Fitting an antibody to a helical surface of 4a-hydroxytetrahydrobiopterin dehydratase

A surface that mixes nonpolar and charged side chains poses a chemical problem: covering the former sheds water favorably, but burying the latter without partners is costly. Such a site, largely helical, on 4a-hydroxytetrahydrobiopterin dehydratase from Bacillales was the target of an antibody Fv. All structures and outcomes here were predicted by computation, and none was checked by experiment.

Target sequence: MEDVKVQAEKMDGWSVENEVVIRKFKFVKYLDGISFAEKIGTYAESVQHHPFISIDYTTVTVSWTTHSKNALTEKDIAAAKACNNLYRLFN

Starting design: VH: QVQLVQSGAEVKKPGASVKVSCKAFGYDFDFNRMHWVRQAPGQGLEWVGWIVPQFGNTNYAQKFQGRVTMTRDTSISTAYMELSRLRSDDTAVYYCAREDIYDPAMDIWGQGTMVTVSS VL: DIQMTQSPSSVSASVGDRVTIACRASESISDSLNWYQQRPGKAPQLLIYAASTLQSGVPSRFSGSGSGTDFTLTINSLQPEDFATYYCQQDKKVPLTFGGGTKLEIK

The predicted pose of the binder on its target:
Amino acid sequence: MEDVKVQAEKMDGWSVENEVVIRKFKFVKYLDGISFAEKIGTYAESVQHHPFISIDYTTVTVSWTTHSKNALTEKDIAAAKACNNLYRLFN
Amino acid sequence: QVQLVQSGAEVKKPGASVKVSCKAFGYDFDFNRMHWVRQAPGQGLEWVGWIVPQFGNTNYAQKFQGRVTMTRDTSISTAYMELSRLRSDDTAVYYCAREDIYDPAMDIWGQGTMVTVSS
Amino acid sequence: DIQMTQSPSSVSASVGDRVTIACRASESISDSLNWYQQRPGKAPQLLIYAASTLQSGVPSRFSGSGSGTDFTLTINSLQPEDFATYYCQQDKKVPLTFGGGTKLEIK
């Protein structure tokens, strides 16, 4: 099993900052960003692991960390990959 | 329950077109990619293409480019694949298959539609 | 296009046997590999995604391993319902491509 931090550094579009993985998602339409955020929320509820989401016009910033561990875990890796897969639908 | 139900078998002559439907139940049709995959008798699986129902955007395998059109009607949760200028080697079972929105695998398949092209 | 090569094309085995099926990609696909089972006359069913993750409801006797170009599906202690054709499929790049299939037959 690869180290979580090594896995995080391999994920397309995500940066690793202080045990947090962060990615900015760009959209053409504002409401597409809202729809994206709503689907991320649905994922988060289904796995009971929740991100920080910021929406600035057509840019949606998502970050994941595991607060109970003050670190990255496999949950954060899985969640970041889910965001990437969802984003492909908007391109 | 989540399922995909396809239209019935079709028999066509060379040069004709066929349109196969795939109706989705039990999930959010708009945001799951729908794939079409075919299987000639006794042969393996061949990817034809996908459509994203929300936006209508498509991607087709090169060998079908120009002959296949994938569409959908989101009001009735139904995807369509139309294949034109049919040849005998288009004889196959055509499957629709849902891609999961969060994990890119074809996790739900329709029962298949046999399309037979004979002169 | 990414070519997927499965081996063997067929295998004969008995109930209780352990079987392995290999799948090779023509270029690295990381872990973007899925395995499907197709019983005669039925649609394919997803067994494994992301190289090694079992789909919900799939018996634990199935396992997947590998990354990059070389992947393996293993079936431990074969059951009568496992006699089917197995396909690997990459989802790294369009066009999506399948292996040629491995037919598992009863000896």
């Amino acid at each position: 099993m690869e180290d979580v931090k090594v896995q995080a550094e391999k994920m397309d579009g995500w940066s690793v900052e202080n045990e947090v993985v962060i990615r900015k998602f760009k959209f053409v339409k504002y409401l597409d960003g809202i729809s994206f955020a709503e689907k991320i929320g649905t994922y988060a509820e289904s796995v009971q692991h929740h991100p920080f989401i910021s929406i600035d016009y057509t840019t949606v910033t998502v970050s994941w960390t595991t607060h109970s561990k003050n670190a990255l875990t496999e949950k954060d890796i899985a969640a970041a990959k889910a965001c990437n897969n969802l984003y492909r639908l908007f391109n | 329950q989540v399922q995909l139900v396809q239209s019935g078998a079709e028999v066509k002559k060379p040069g004709a077109s066929v349109k196969v439907s795939c109706k989705a139940f039990g999930y959010d049709f708009d945001f799951n990619r729908m794939h079409w995959v075919r299987q000639a008798p006794g042969q393996g699986l061949e990817w034809v293409g996908w459509i994203v129902p929300q936006f209508g955007n498509t991607n087709y395998a090169q060998k079908f480019q120009g002959r296949v059109t994938m569409t959908r009607d989101t009001s009735i949760s139904t995807a369509y694949m139309e294949l034109s200028r049919l040849r005998s080697d288009d004889t196959a079972v055509y499957y629709c298959a849902r891609e999961d929105i969060y994990d890119p695998a074809m996790d739900i398949w329709g029962q298949g539609t046999m399309v037979t092209v004979s002169s | 296009d990414i070519q997927m090569t499965q081996s063997p094309s067929s295998v004969s085995a008995s109930v209780g046997d352990r079987v392995t099926i290999a799948c090779r990609a023509s270029e690295s696909i990381s872990d973007s590999l899925n395995w499907y089972q197709q019983r005669p006359g039925k649609a394919p069913q997803l067994l494994i995604y992301a190289a090694s993750t079992l789909q919900s409801g799939v018996p634990s006797r199935f396992s997947g391993s590998g990354s990059g170009t070389d992947f393996t599906l293993t079936i431990n202690s074969l059951q009568p319902e496992d006699f089917a054709t197995y396909y690997c499929q990459q989802d790294k790049k369009v066009p999506l491509t399948f292996g040629g299939g491995t037919k598992l037959e009863i000896k």

Antibody residues carry HC (heavy chain) or LC (light chain), and unprefixed residues belong to the target. Numbering runs sequentially along each chain.

Round 1. HC I101E and LC V94A lowered predicted affinity relative to the starting design. HC Ile101 had rested against the target's Lys39, Leu86 and Leu89, whereas LC Val94 had no steady contact. The variant could not be placed reliably. A carboxylate between two leucines was the likelier problem, although the changes were not separated.

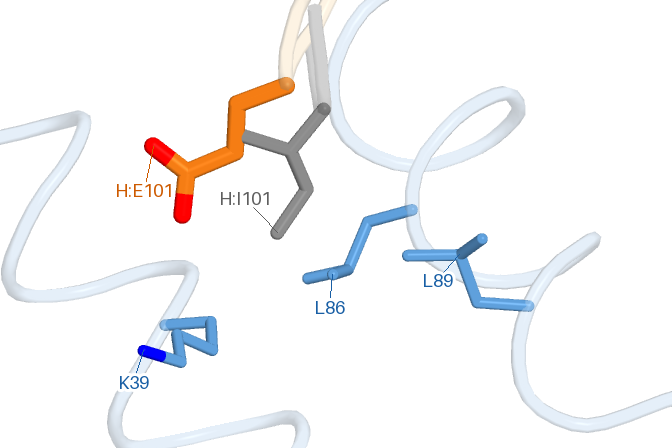
HC I101E overlaid on the earlier pose, with the old side chain gray, the new one orange, and target Lys39, Leu86 and Leu89 blue. Each close-up shows one of several predicted models, with close polar atoms joined by dashes; the text counts only contacts that most of the models share.

Round 2. HC F31V, HC F55S, HC Y102K and LC D91P together ranked lower than the start. HC Phe31 had covered Lys39 and Phe90, HC Phe55 had covered Leu89 and Phe90, and LC Asp91 had grazed Arg88. HC Tyr102 had lain against Tyr43 and Ala82 while hydrogen-bonding to the Lys39 backbone. No dependable pose emerged, plausibly because three contacting rings were removed at once.

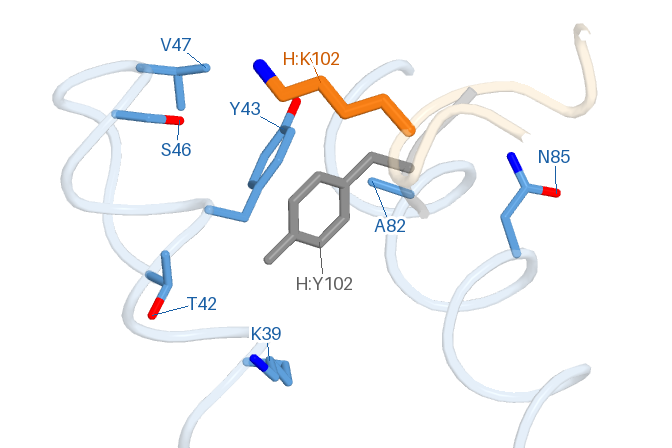
HC Y102K overlaid on the earlier pose, near target Lys39, Tyr43, Ala82 and Asn85.

Round 3. HC F31W, HC V52L and HC Y102K were predicted to weaken binding. The first two enlarged nonpolar residues that had touched Phe90 and Leu89, respectively, and the third again removed the tyrosine. The pose was uncertain. Lysine at HC 102 was a suspect shared with round 2, though crowding could also have contributed.

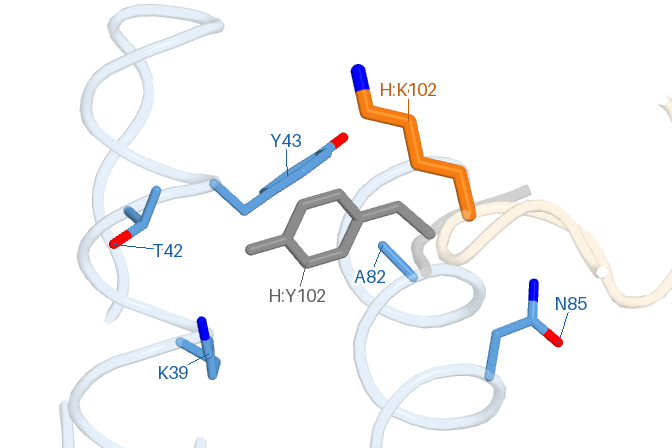
HC Y102K with target Lys39, Thr42, Tyr43, Ala82 and Asn85.

Round 4. With HC Q54R and HC N57R, predicted affinity rose. The original amides had offered little beyond a glancing contact between HC Asn57 and Asn91. HC Arg54 now formed a salt bridge with Asp32, while HC Arg57 lay against Asn91 and hydrogen-bonded to the backbones of Arg88 and Asn91. Arginine's length apparently brought these acceptors within reach. Both changes were carried forward.

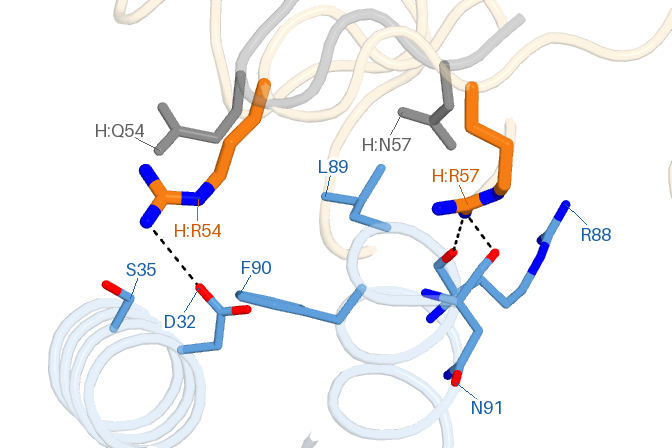
HC Q54R and HC N57R with target Asp32, Arg88 and Asn91.

Round 5. HC V52E, HC R54H, HC R57Y and HC Y102W came out far behind the best design so far in the prediction. They removed both new arginines and the hydroxyl that had bonded to the Lys39 backbone, and put an acid where valine had met Leu89. With no convincing pose, the loss could not be apportioned.

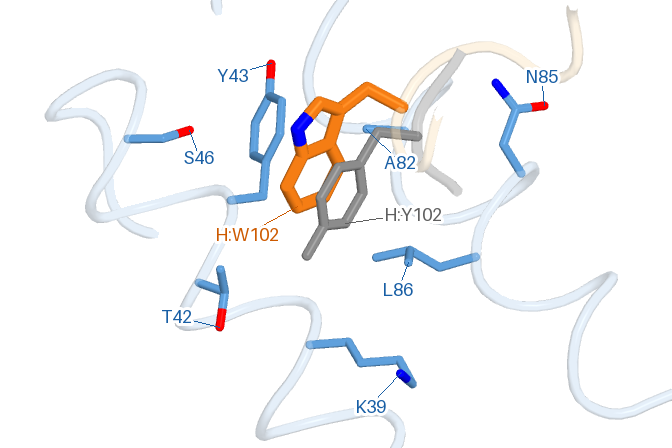
HC Y102W with target Lys39, Tyr43, Ala82 and Leu86.

Round 6. HC F31R, HC D100L, HC I101L and LC D31A were predicted to impair binding severely. HC Phe31 had contacted Ser35, Lys39 and Phe90, and HC Ile101 had touched Leu89 and shared a backbone hydrogen bond with Leu86. The two aspartates had made little or no contact. Arginine near Lys39 may have been repelled, but the variant's placement was too doubtful to tell.

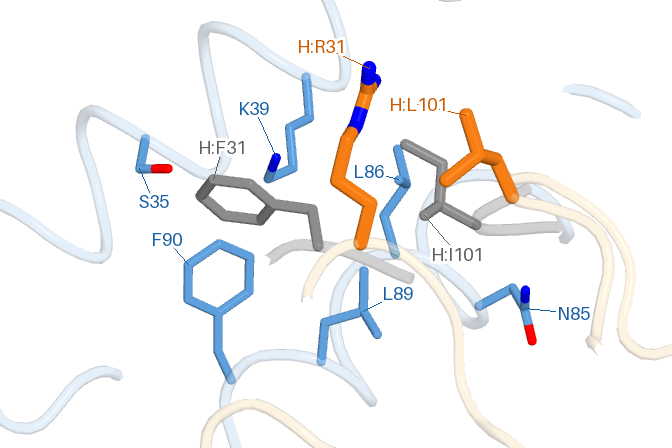
HC I101L and HC F31R with target Ser35, Lys39, Leu86, Leu89 and Phe90.

Round 7. The combination of HC N32H, HC I101M and HC P104K ranked higher and was kept. HC Met101 nestled against Lys39, Leu86 and Leu89, where isoleucine had most recently packed only against Leu89, suggesting that a flexible, unbranched chain fitted better. HC His32 brushed Leu89, and HC Tyr102 gained contact with Leu86. However, HC Lys104 exchanged proline's contact with Asn85 for a position near the like-charged Arg88, and HC Val52 and HC Phe55 lost their packing against Leu89, so not every change necessarily helped.

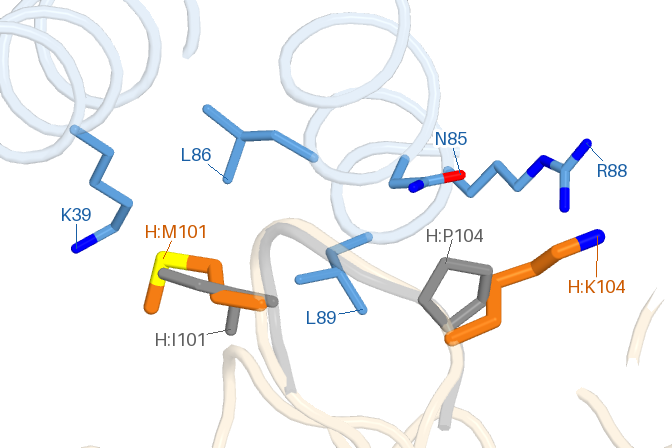
HC I101M and HC P104K with target Lys39, Asn85, Leu86, Arg88 and Leu89.

Round 8. After HC R57I, HC M101L and HC Y102F, predicted affinity fell. Leucine and phenylalanine preserved their predecessors' packing partners. HC Ile57, however, lost the hydrogen bonds to the Arg88 and Asn91 backbones, and HC Phe102 lost the bond to the Lys39 backbone. These polar contacts therefore seemed to supply something that packing alone did not.

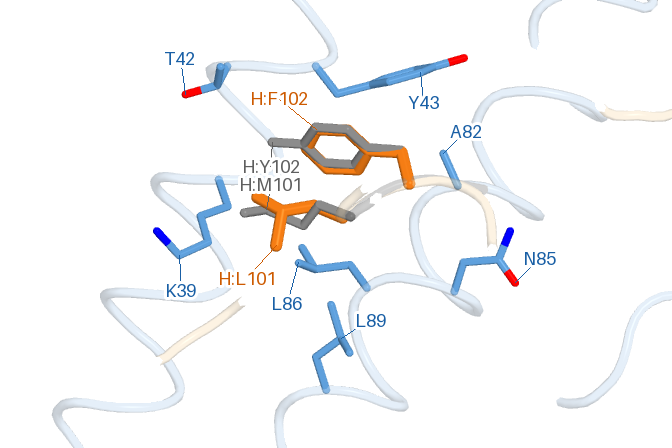
HC Y102F and HC M101L with target Lys39, Tyr43, Ala82, Leu86 and Leu89.

Round 9. Pairing HC F55G with HC M101W ranked far lower. Glycine removed the ring that had met Phe90 and Asn91, while tryptophan may have been too bulky for methionine's place among Lys39, Leu86 and Leu89. No trustworthy pose was available to distinguish these explanations.

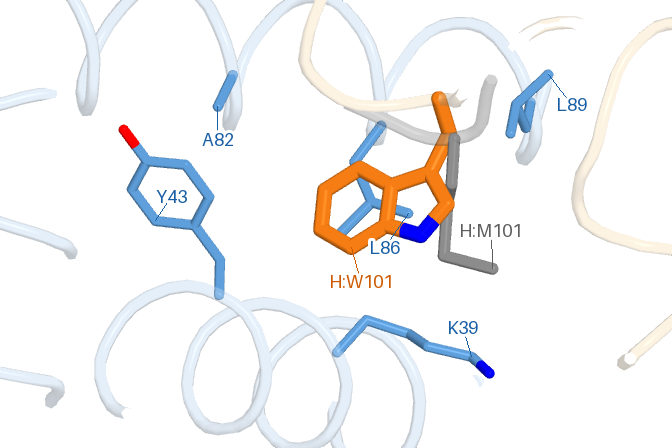
HC M101W with target Lys39, Tyr43, Leu86 and Leu89.

Round 10. HC M101Y and LC D31W were predicted to weaken binding greatly. They replaced the packed methionine and an aspartate that had formed a salt bridge with Lys81, leaving the pose unresolved. Together with round 9, this suggested that HC 101 tolerated rings poorly, although neither ring was tried alone.

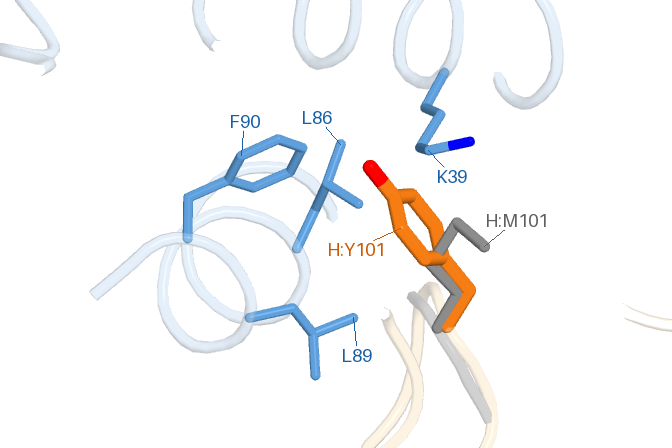
HC M101Y overlaid on the earlier pose, near target Lys39, Leu86, Leu89 and Phe90.

Round 11. HC R33E and HC D103N came out ahead in the prediction and were retained. HC Arg33 had held a positive charge close to Arg88, and glutamate turned that likely repulsion into a salt bridge. HC Asn103 hydrogen-bonded through its backbone to Asn85, which aspartate had only skimmed. The charge reversal offered the simplest explanation for the gain, which came despite lost packing between HC Met101 and Leu89.

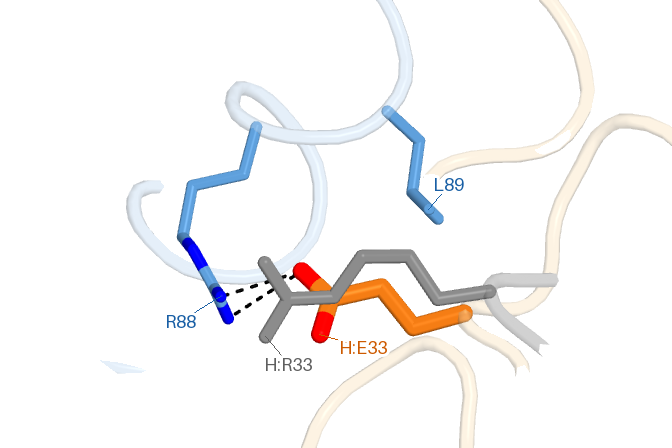
HC R33E with target Arg88 and Leu89.

Round 12. With HC W50F and HC R57W, predicted affinity fell sharply. HC Trp50 had made no consistent contact, whereas HC Arg57 had bonded to the Arg88 and Asn91 backbones. The variant found no well-defined pose. Losing the arginine probably mattered, as in round 8, but HC Trp50 may also have supported the antibody's own loops.

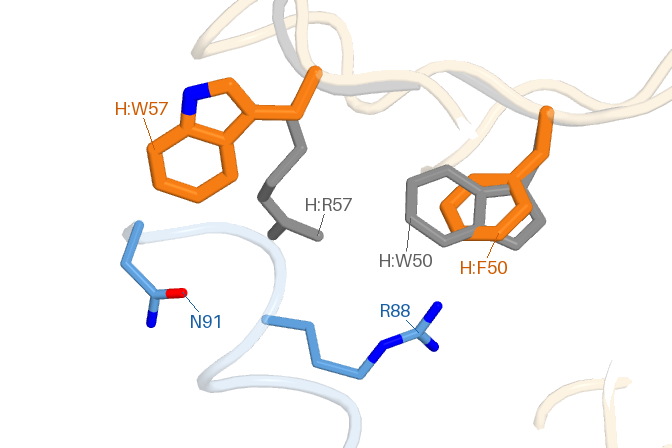
HC R57W and HC W50F overlaid on the earlier pose, near target Arg88 and Asn91.

Round 13. HC D30L, HC V52I, HC F55Y and LC V94A were predicted to improve binding, and all were kept. HC Ile52 pressed against Arg88 and Leu89, which valine had scarcely reached, so its extra carbon may have filled a gap. HC Tyr55 retained the contacts with Phe90 and Asn91, HC Leu30 grazed Leu89, and LC Ala94 remained without a steady partner. Nearby, HC Arg54 gained contact with Phe90 and a hydrogen bond to the Leu89 backbone.

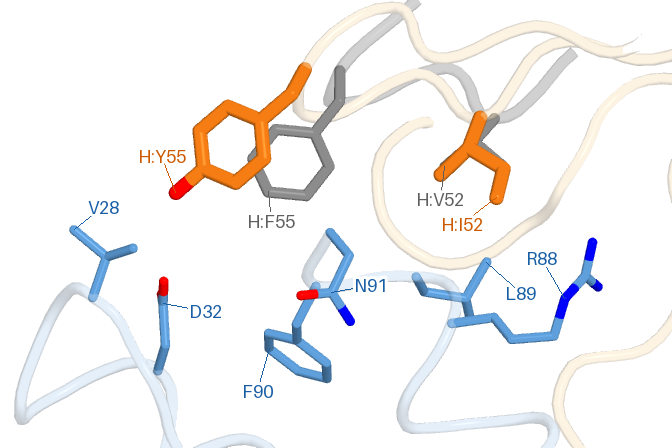
HC F55Y and HC V52I with target Asp32, Arg88, Leu89, Phe90 and Asn91.

Round 14. HC E99G and LC T53S raised predicted affinity and were carried forward. Glycine gave up a salt bridge with Arg88 and a hydrogen bond to Asn85, and LC 53 had no steady contact in either form, so the local contacts did not explain the gain. Glycine may have let the interface resettle: HC Tyr55 now hydrogen-bonded to Asp32, HC Phe31 reached Ser35, and the HC Asp100 backbone switched from Asn85 to Arg88.

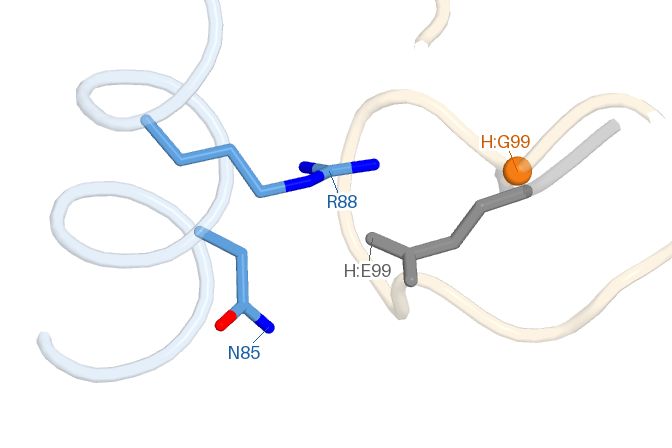
HC E99G with target Asn85 and Arg88.

Round 15. The reversions HC Y55F and HC G99E ranked lower than the best design so far. Glutamate recovered its bonds to Asn85 and Arg88, but phenylalanine lost the Asp32 hydrogen bond and contact with Lys29. HC Arg54 also lost its hold on Leu89 and Phe90 and lay near the like-charged Lys29. The restored salt bridge apparently did not offset these losses.

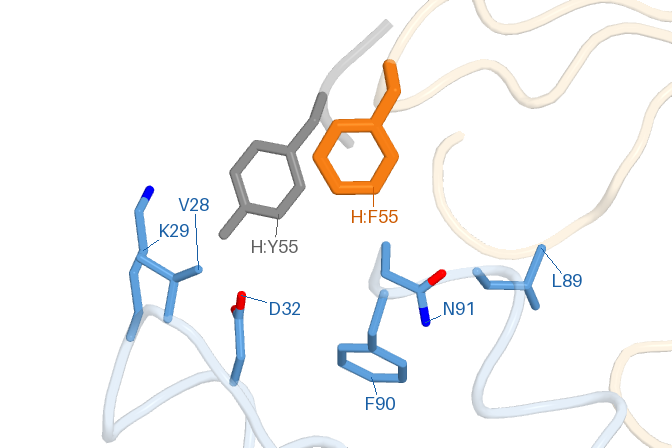
HC Y55F with target Lys29, Asp32, Phe90 and Asn91.

The design from round 14 was the best overall and ranked far higher than the start in the prediction.

Final design: VH: QVQLVQSGAEVKKPGASVKVSCKAFGYDFLFHEMHWVRQAPGQGLEWVGWIIPRYGRTNYAQKFQGRVTMTRDTSISTAYMELSRLRSDDTAVYYCARGDMYNKAMDIWGQGTMVTVSS VL: DIQMTQSPSSVSASVGDRVTIACRASESISDSLNWYQQRPGKAPQLLIYAASSLQSGVPSRFSGSGSGTDFTLTINSLQPEDFATYYCQQDKKAPLTFGGGTKLEIK

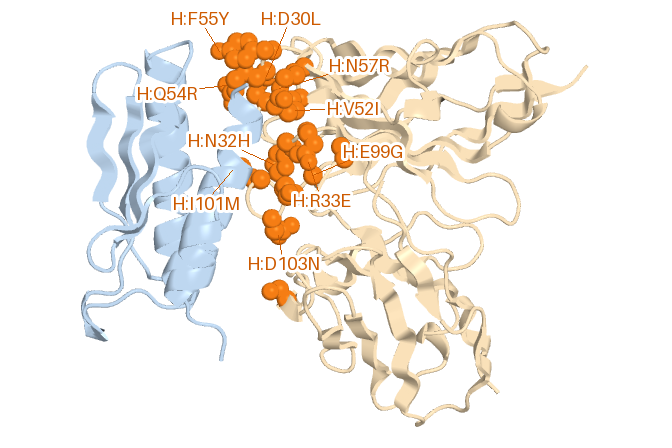
The final complex, with the target pale blue, the antibody pale orange and side chains that differ from the start as orange spheres.

The predictions favored a nonpolar center over Leu86, Leu89, Phe90 and Lys39, supplied by phenylalanine at HC 31, isoleucine at HC 52 and flexible methionine at HC 101. Around it they favored tyrosines at HC 55 and HC 102, which combined packing with hydrogen bonds, and arginines at HC 54 and HC 57, which reached Asp32 and the backbone near the target's C terminus. An acid suited HC 33, opposite Arg88, whereas glycine was preferred at HC 99. Since changes always came in groups, these assignments remained inferences. On the same evidence, the predictions disfavored an acid or a ring at HC 101, a positive charge at HC 31 or HC 33, removal of the ring at HC 55, and replacement of HC Arg57 or HC Tyr102.